Side-chain edits in a minibinder directed at a SUKH-3 domain protein

The target was a SUKH-3 domain containing protein, with this sequence: MRFPEQVAAVLREAGWAPGRRDEERARRWGLELSAYASWDGRQHTFFAAAYDALAEFGGLAVKQSGPGAEVARSPFTLDPTRALHTAGTLAEFGRLLGTRLFPLGEEDDGTAYLAIDEGGRVFALDHAGEWYLGASIDEALVTLVTGRRPARVREDGTWAAPAEPAAEAGPAEQAESEASA

Its site comprised a loop bearing W39, a loop and helix around H85 to T89, and strands and turns presenting Y113, L125 and H127.

The 66-residue minibinder faced this site with its second and third helices and began as: MEEERYKELAYELLDLAVDYVKRGRLSRRQAVFEFEWLADQILRELENPDFDLEEIVREGMEEVER

Predicted starting complex, target first:
Amino acid sequence: MRFPEQVAAVLREAGWAPGRRDEERARRWGLELSAYASWDGRQHTFFAAAYDALAEFGGLAVKQSGPGAEVARSPFTLDPTRALHTAGTLAEFGRLLGTRLFPLGEEDDGTAYLAIDEGGRVFALDHAGEWYLGASIDEALVTLVTGRRPARVREDGTWAAPAEPAAEAGPAEQAESEASA
Amino acid sequence: MEEERYKELAYELLDLAVDYVKRGRLSRRQAVFEFEWLADQILRELENPDFDLEEIVREGMEEVER
Repeated sequence: MRFPEQVAAVLREAGWAPGRRDEERARRWGLELSAYASWDGRQHTFFAAAYDALAEFGGLAVKQSGPGAEVARSPFTLDPTRALHTAGTLAEFGRLLGTRLFPLGEEDDGTAYLAIDEGGRVFALDHAGEWYLGASIDEALVTLVTGRRPARVREDGTWAAPAEPAAEAGPAEQAESEASA
Repeated sequence: MEEERYKELAYELLDLAVDYVKRGRLSRRQAVFEFEWLADQILRELENPDFDLEEIVREGMEEVER
């Protein structure tokens, strides 16, 4: 099953179903956002990971509230025009990460912006910093819908790895212990 | 006019953010976020889409780097 049932139910209520795609809208968003130039001439660059995420999930508005598993569940909208003006912001963060980012939308009426990088990793950016939501749009949707605590992106562009299952061994345990500090 | 009041507000908030950067409380990356966020919020409140928010952001970044 692609999503936990409770997450799938929320996404279906917002209008998602397996096989959902609106490729024409995703292309239009790519053109529209790429045409915008920031105060210093920087522009959004449209790439495959952004196209795929927006073609399937673009247009969804999840109206949620209340406590989640670890943090409150904020409402969010997957409409990249809600983050049109972030070309400079995403360029600066992209330089930290070594990748480009493209807008996906916003949380809580502009309290945070949502963005995806060239490798499909998804982040939130707000007044407190930059936050890793998942390695893919799927994982990020689970994070947002369940209220899992996102990992803070550090000034060196790293963050804590997700917790491993109890039967695992390896370097991820050490990274998780460091990030928890 | 209402645009003039928003412009005055934008410059007041921009001055605060510039001060925070110069005092080491915000990085350059964080300042870009705050300026673009502020511009976006003002655009959402204004009825004039031709308001030049990029100029305000540019002025703030120039002060940060002065």

All structures and outcomes were computed, and none was measured in an assay. Each trial edited the best binder so far, called the reference, and was compared with it.

Trial 1 made F33->H/E36->Y/R44->D in helix 2. F33 had lain against target T89, Y113 and L125 to H127, E36 had hydrogen-bonded to target W39, G88 and T89, and R44 had paired with target E106. Our calculations indicated that these edits strongly disfavored complex formation. No reliable pose emerged, and no single edit could be blamed.

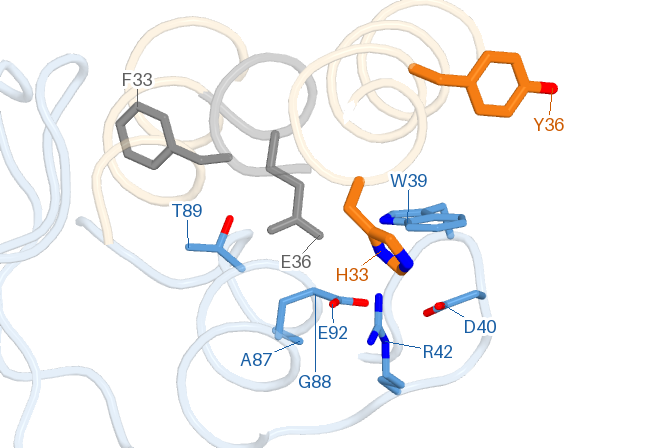
E36->Y and F33->H overlaid on the reference pose near target W39, G88 and T89, with old side chains gray, new ones orange and target residues blue. Only one of the repeated predictions is pictured each time, with dashes for its possible hydrogen bonds; the text follows the consensus of the predictions, so the two can differ.

Trial 2 made R28->N/R29->M/E34->L. R28 had formed a salt bridge with target E92, R29 had paired with target E130 and E155, and E34 had hydrogen-bonded to target H127. The predicted binding call was a large loss. The binder could not be placed with confidence, perhaps because neutral side chains no longer complemented this acidic patch.

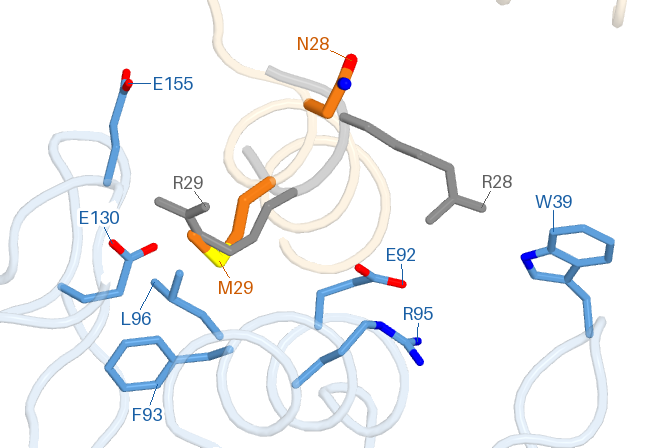
R29->M and R28->N near target E92, E130 and E155.

Trial 3 made F33->D alone, replacing the ring beside target Y113 and L125. In simulations, the variant bound far less favorably than the reference. It had no dependable pose, probably because a short carboxylate could neither fill the ring's space nor shed its water cheaply.

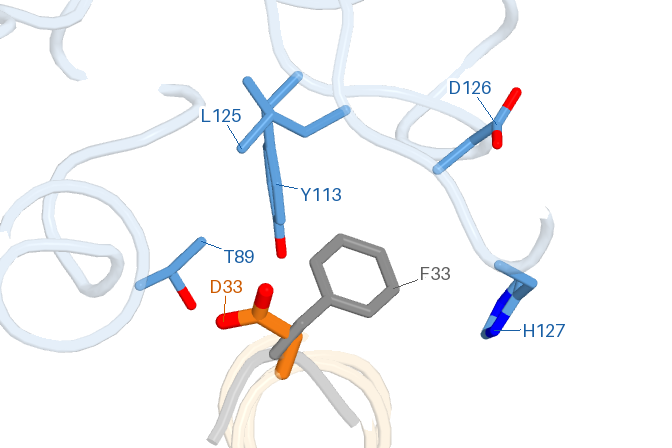
F33->D overlaid on the reference pose near target Y113, L125 and H127.

Trial 4 made V32->R/E34->Y/E63->A. V32 had touched target W39, G88 and E92, E34 had bonded to target H127, and E63 in helix 3 had no lasting contact. The binder's predicted hold was much weaker. Without a reliable pose, the cause remained unresolved.

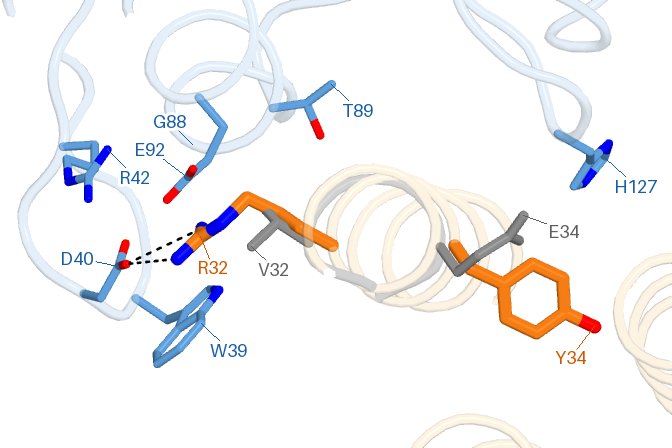
V32->R and E34->Y near target W39, E92 and H127.

Trial 5 made V32->I/E54->R/R58->Y. All three original residues had contacted target W39, and E54 had also hydrogen-bonded to target Y36. Carrying these edits, the modelled complex appeared about as stable as the reference, which was retained. I32 kept the valine's contacts, R54 lay along the target loop and bonded to its A37 backbone, and Y58 rested on target W39. The loop seemed able to accept different long side chains.

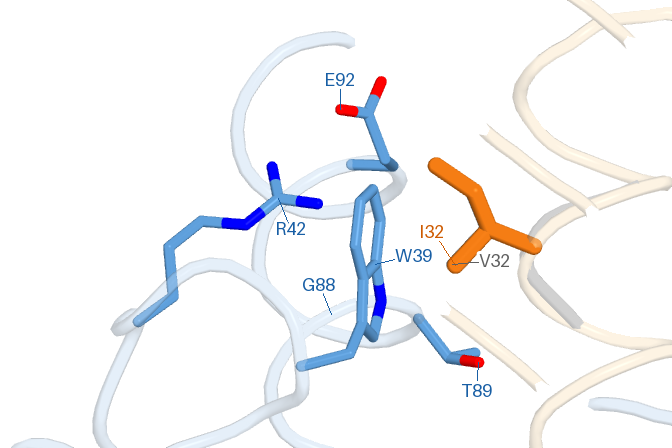
V32->I near target W39, G88 and E92.

Trial 6 made E36->L/D40->W/E54->F. Binder E36 had hydrogen-bonded to the target backbone at G88 and T89, binder D40 to target Y113, and binder E54 to target Y36. Calculations indicated that the set strongly disfavored complex formation. No pose was well defined, plausibly because hydrophobic replacements could not accept those hydrogen bonds.

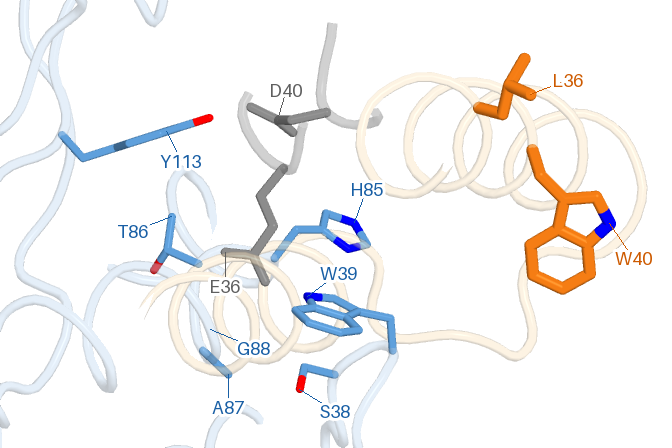
E36->L and D40->W overlaid on the reference pose near target H85, G88 and Y113.

Trial 7 made W37->R/D40->N/R44->K along helix 2. W37 had contacted target G110, Y113 and H127, binder D40 had met target H85 and Y113, and R44 had engaged target R82 and E106. The predicted binding call was a gain, and this variant became the reference. R37 touched only target Y113. N40 kept the bond to Y113 and added bonds to the target backbone at L84 and H85, while K44 paired with target E106 and D109. An amide can donate as well as accept hydrogen bonds, which may have suited the exposed backbone, although no edit was isolated.

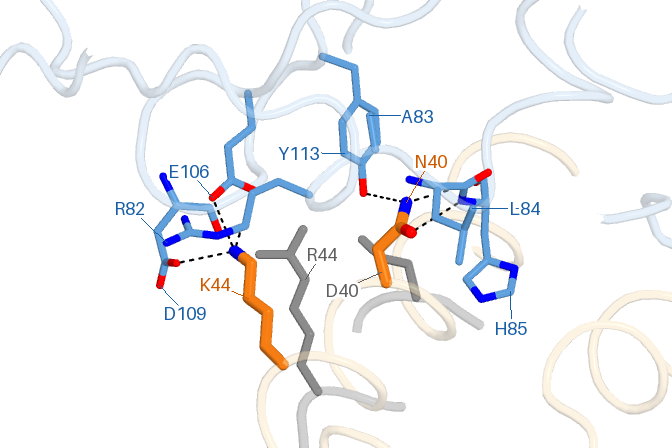
D40->N and R44->K near target L84, H85, E106, D109 and Y113.

Trial 8 made E36->R. The glutamate had bonded to the backbone of target G88 and T89, near the start of a helix. In simulations, the variant bound far less favorably than the reference and lacked a credible pose. Free backbone NH groups at a helix start favor a carboxylate, so a long cation was probably a poor substitute.

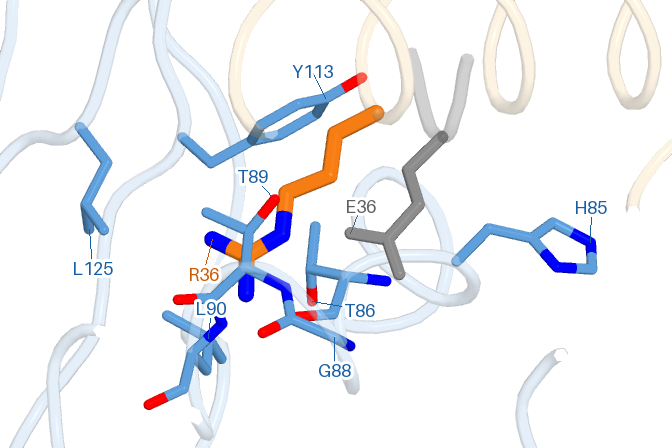
E36->R overlaid on the reference pose near target T86, G88 and T89.

Trial 9 made V32->R alone, where valine had touched target W39 and G88. The binder's predicted hold was stronger, and the edit was carried forward. R32 stayed against target G88 and formed salt bridges with target D40 and E92, the likely source of the gain. The loss in trial 4 therefore probably reflected the accompanying edits or the earlier background.

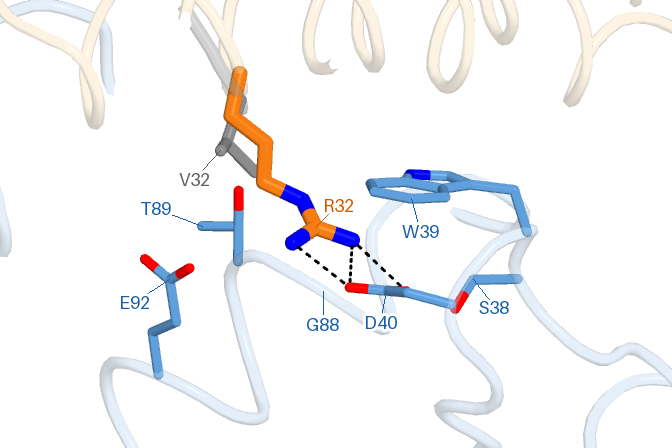
V32->R near target D40, G88 and E92.

Trial 10 made E34->P/L53->Q/E54->K. E34 had bonded to target H127, L53 had grazed target H85, and E54 had bonded to target W39 and H85. With these edits, the modelled complex appeared much less stable than the reference. None of the new residues kept a persistent contact. Proline may also have distorted helix 2.

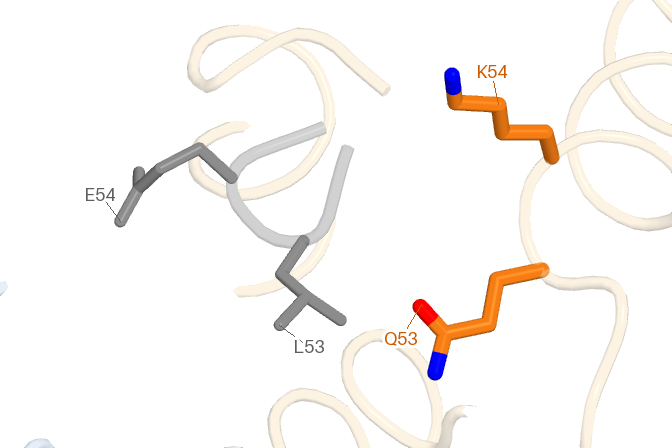
E54->K and L53->Q, with the reference binder overlaid on the new pose.

Trial 11 made R37->Y, where arginine had rested on target Y113. Our calculations indicated that the edit disfavored complex formation. Y37 contacted target G110, Y113 and H127, as tryptophan once had, while binder R29 lost its bonds to the target backbone at D126 and G129. A ring here may have seated the helix less well despite its added contacts.

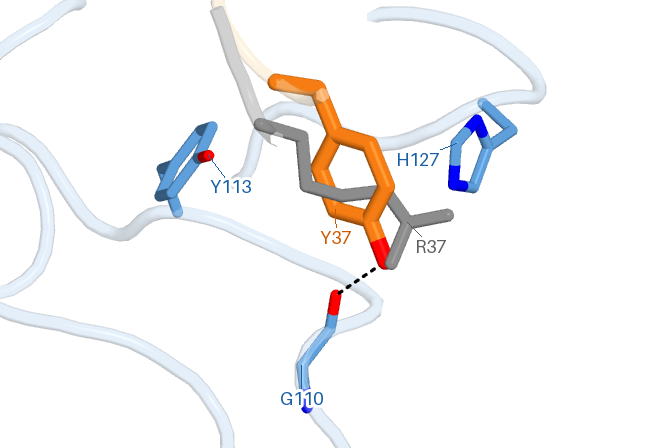
R37->Y near target G110, Y113 and H127.

Trial 12 made R28->K/R32->L/E36->Y. Both arginines had paired with target E92, R32 also with target D40, and E36 had bonded to target G88 and T89. The computed binding call was a large loss. The binder adopted a different pose, with K28 and L32 disengaged and its Y36 against target H127. The lost polar contacts had probably helped to orient helix 2.

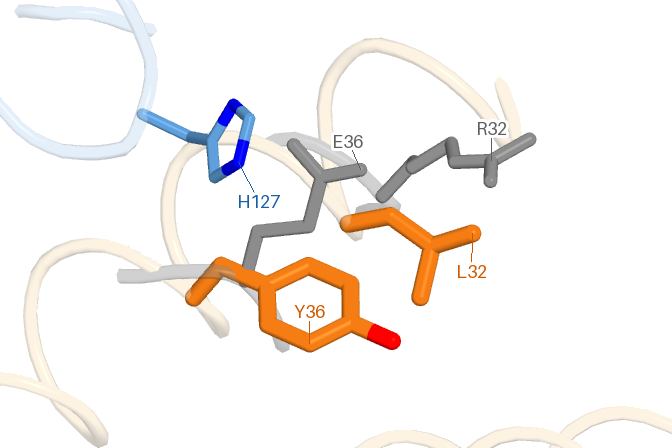
E36->Y and R32->L with target H127, the reference binder overlaid on the new pose.

Trial 13 made L43->A/F51->R/L53->V. L43 had leaned on target L84, the loop residue F51 had no regular partner, and L53 had brushed target H85. In simulations, the variant bound far less favorably than the reference. A43 only skimmed target H85, V53 lay against it, and R51 made no steady contact. Lost hydrophobic packing may have contributed, but the contacts did not fully explain so large a drop.

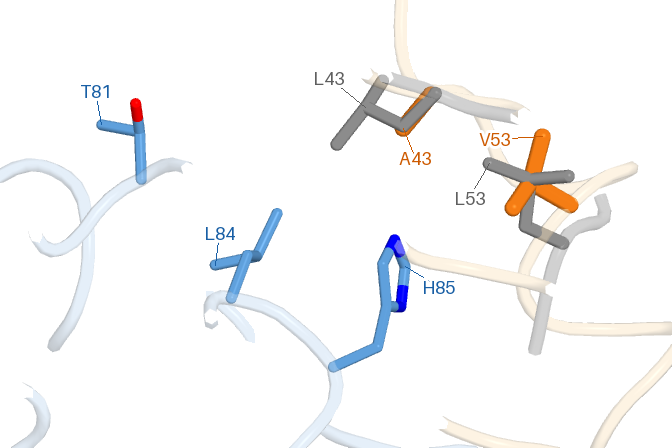
L43->A and L53->V near target T81, L84 and H85.

Trial 14 made V18->I/E54->D/V57->L. V18 in helix 1 had been outside the interface, E54 had linked the target's W39 loop and H85, and V57 had touched target W39. The binder's predicted hold was weaker. D54 reached only target Y36, L57 left target W39, and R32 lost its salt bridge to target D40. Even conservative changes in length and branching apparently disturbed the fit of helix 3.

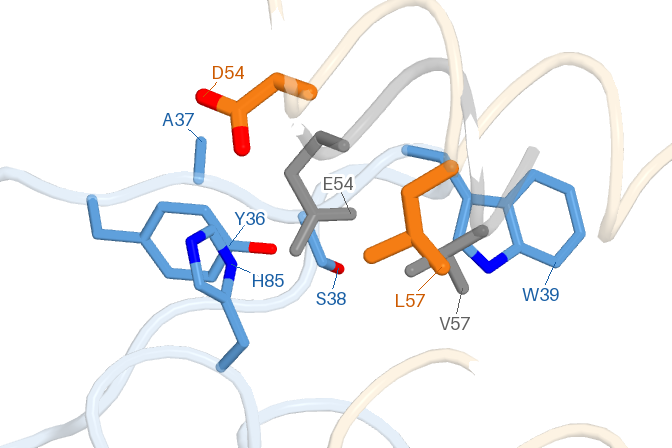
E54->D and V57->L near target Y36, W39 and H85.

Trial 15 made R37->V/N40->A/E54->A. R37 had touched target Y113, N40 had bonded to target L84, H85 and Y113, and E54 to target W39 and H85. Carrying these edits, the modelled complex appeared much less stable than the reference. The pose shifted, and V37, A40 and A54 merely rested on target Y113, H85 and W39, respectively. The missing hydrogen bonds were a likely cause.

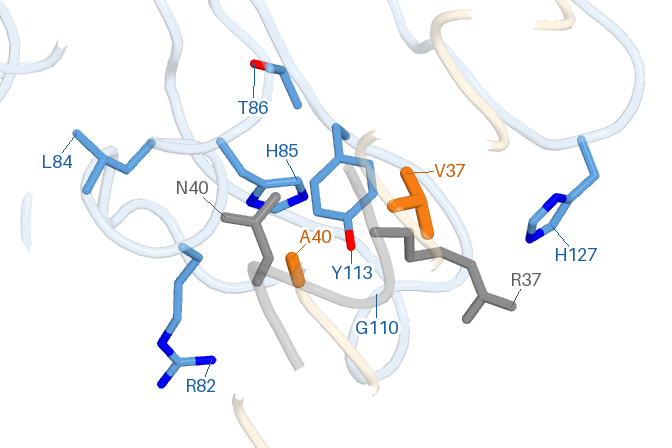
N40->A and R37->V near target L84, H85 and Y113.

Trial 16 made E12->R/G24->H/F35->H, the first two in helix 1 and the third in helix 2. None of these positions had steadily contacted the target. Calculations indicated that the edits favored complex formation, and the variant became the reference. The new residues also lacked steady contacts, but binder L26, R37 and E54 gained packing against target H127, G110 and W39, respectively. The effect was presumably indirect, and its source was unclear.

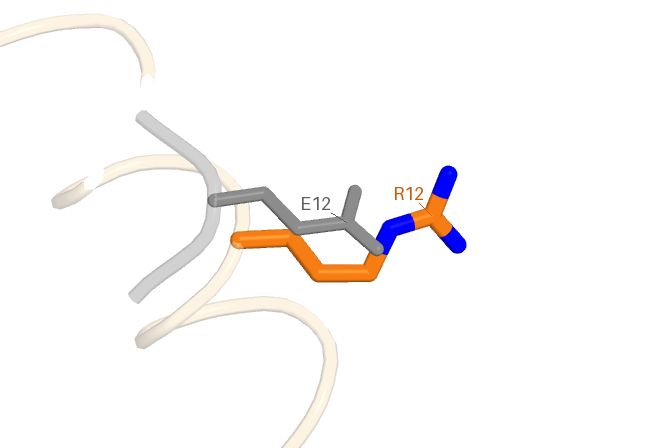
E12->R, with the earlier binder overlaid on the new pose.

Trial 17 made L26->Y/F33->K/Q41->N. The loop residue L26 had touched target H127, F33 had nestled against target Y113 and L125 to H127, and Q41 had just reached target D109. The predicted binding call was a large loss. Y26 and N41 bonded to the target backbone at H127 and G110. K33 paired with target E130 and bonded to target D126 and G129, which binder R29 released. As in trial 3, a charged group seemed unable to replace the ring.

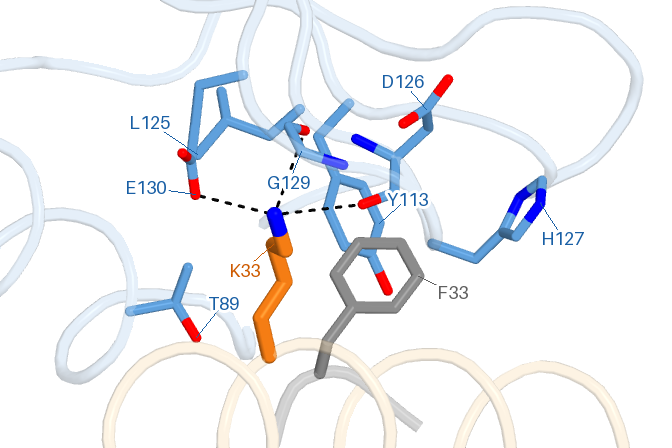
F33->K near target L125, D126, G129 and E130.

Trial 18 made Q30->L/N40->F/E54->M. Q30 had hydrogen-bonded to target H127, N40 to target L84, H85 and Y113, and E54 to target W39 and H85. In simulations, the variant bound far less favorably than the reference. No trustworthy pose was found. The nonpolar replacements presumably forfeited those bonds, and phenylalanine may have crowded position 40.

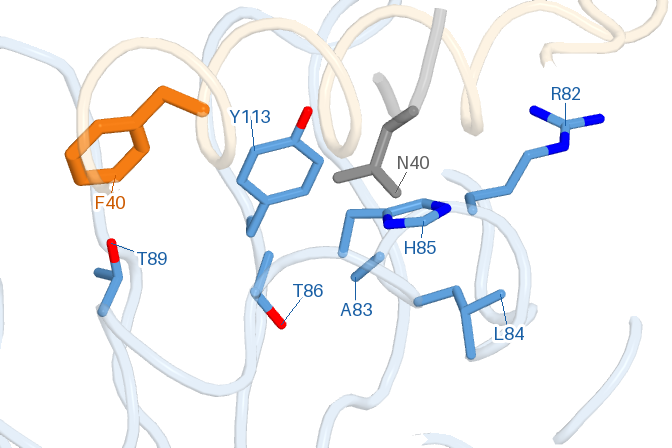
N40->F overlaid on the reference pose near target L84, H85 and Y113.

The best design came from trial 16 and carried E12->R/G24->H/V32->R/F35->H/W37->R/D40->N/R44->K. It was predicted to bind far better than the starting design, with a confidently modelled interface. Its sequence was: MEEERYKELAYRLLDLAVDYVKRHRLSRRQARFEHERLANQILKELENPDFDLEEIVREGMEEVER

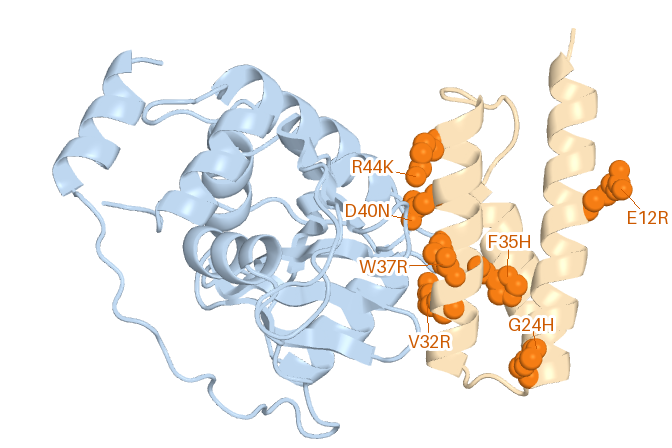
The final complex, with the target pale blue, the binder pale orange and side chains that differ from the start as orange spheres.

Overall, the predictions favored an interface carried by binder helix 2. Single edits supported phenylalanine at 33 against target Y113 and L125, glutamate at 36 facing the target backbone at G88 and T89, arginine at 32 near target D40, and arginine over tyrosine at 37. Combined edits pointed, less certainly, to asparagine at 40 and leucine at 43 beside target L84, cations at 29 and 44 near target carboxylates, and polar residues at 30 and 34 for target H127. On helix 3, they favored a long polar side chain at 54 and valine at 57 against the target's W39 loop. The predictions disfavored charge at 33, loss of the carboxylate at 36, and combinations that placed a nonpolar residue at 40, shortened 43 or 54, or put proline in helix 2.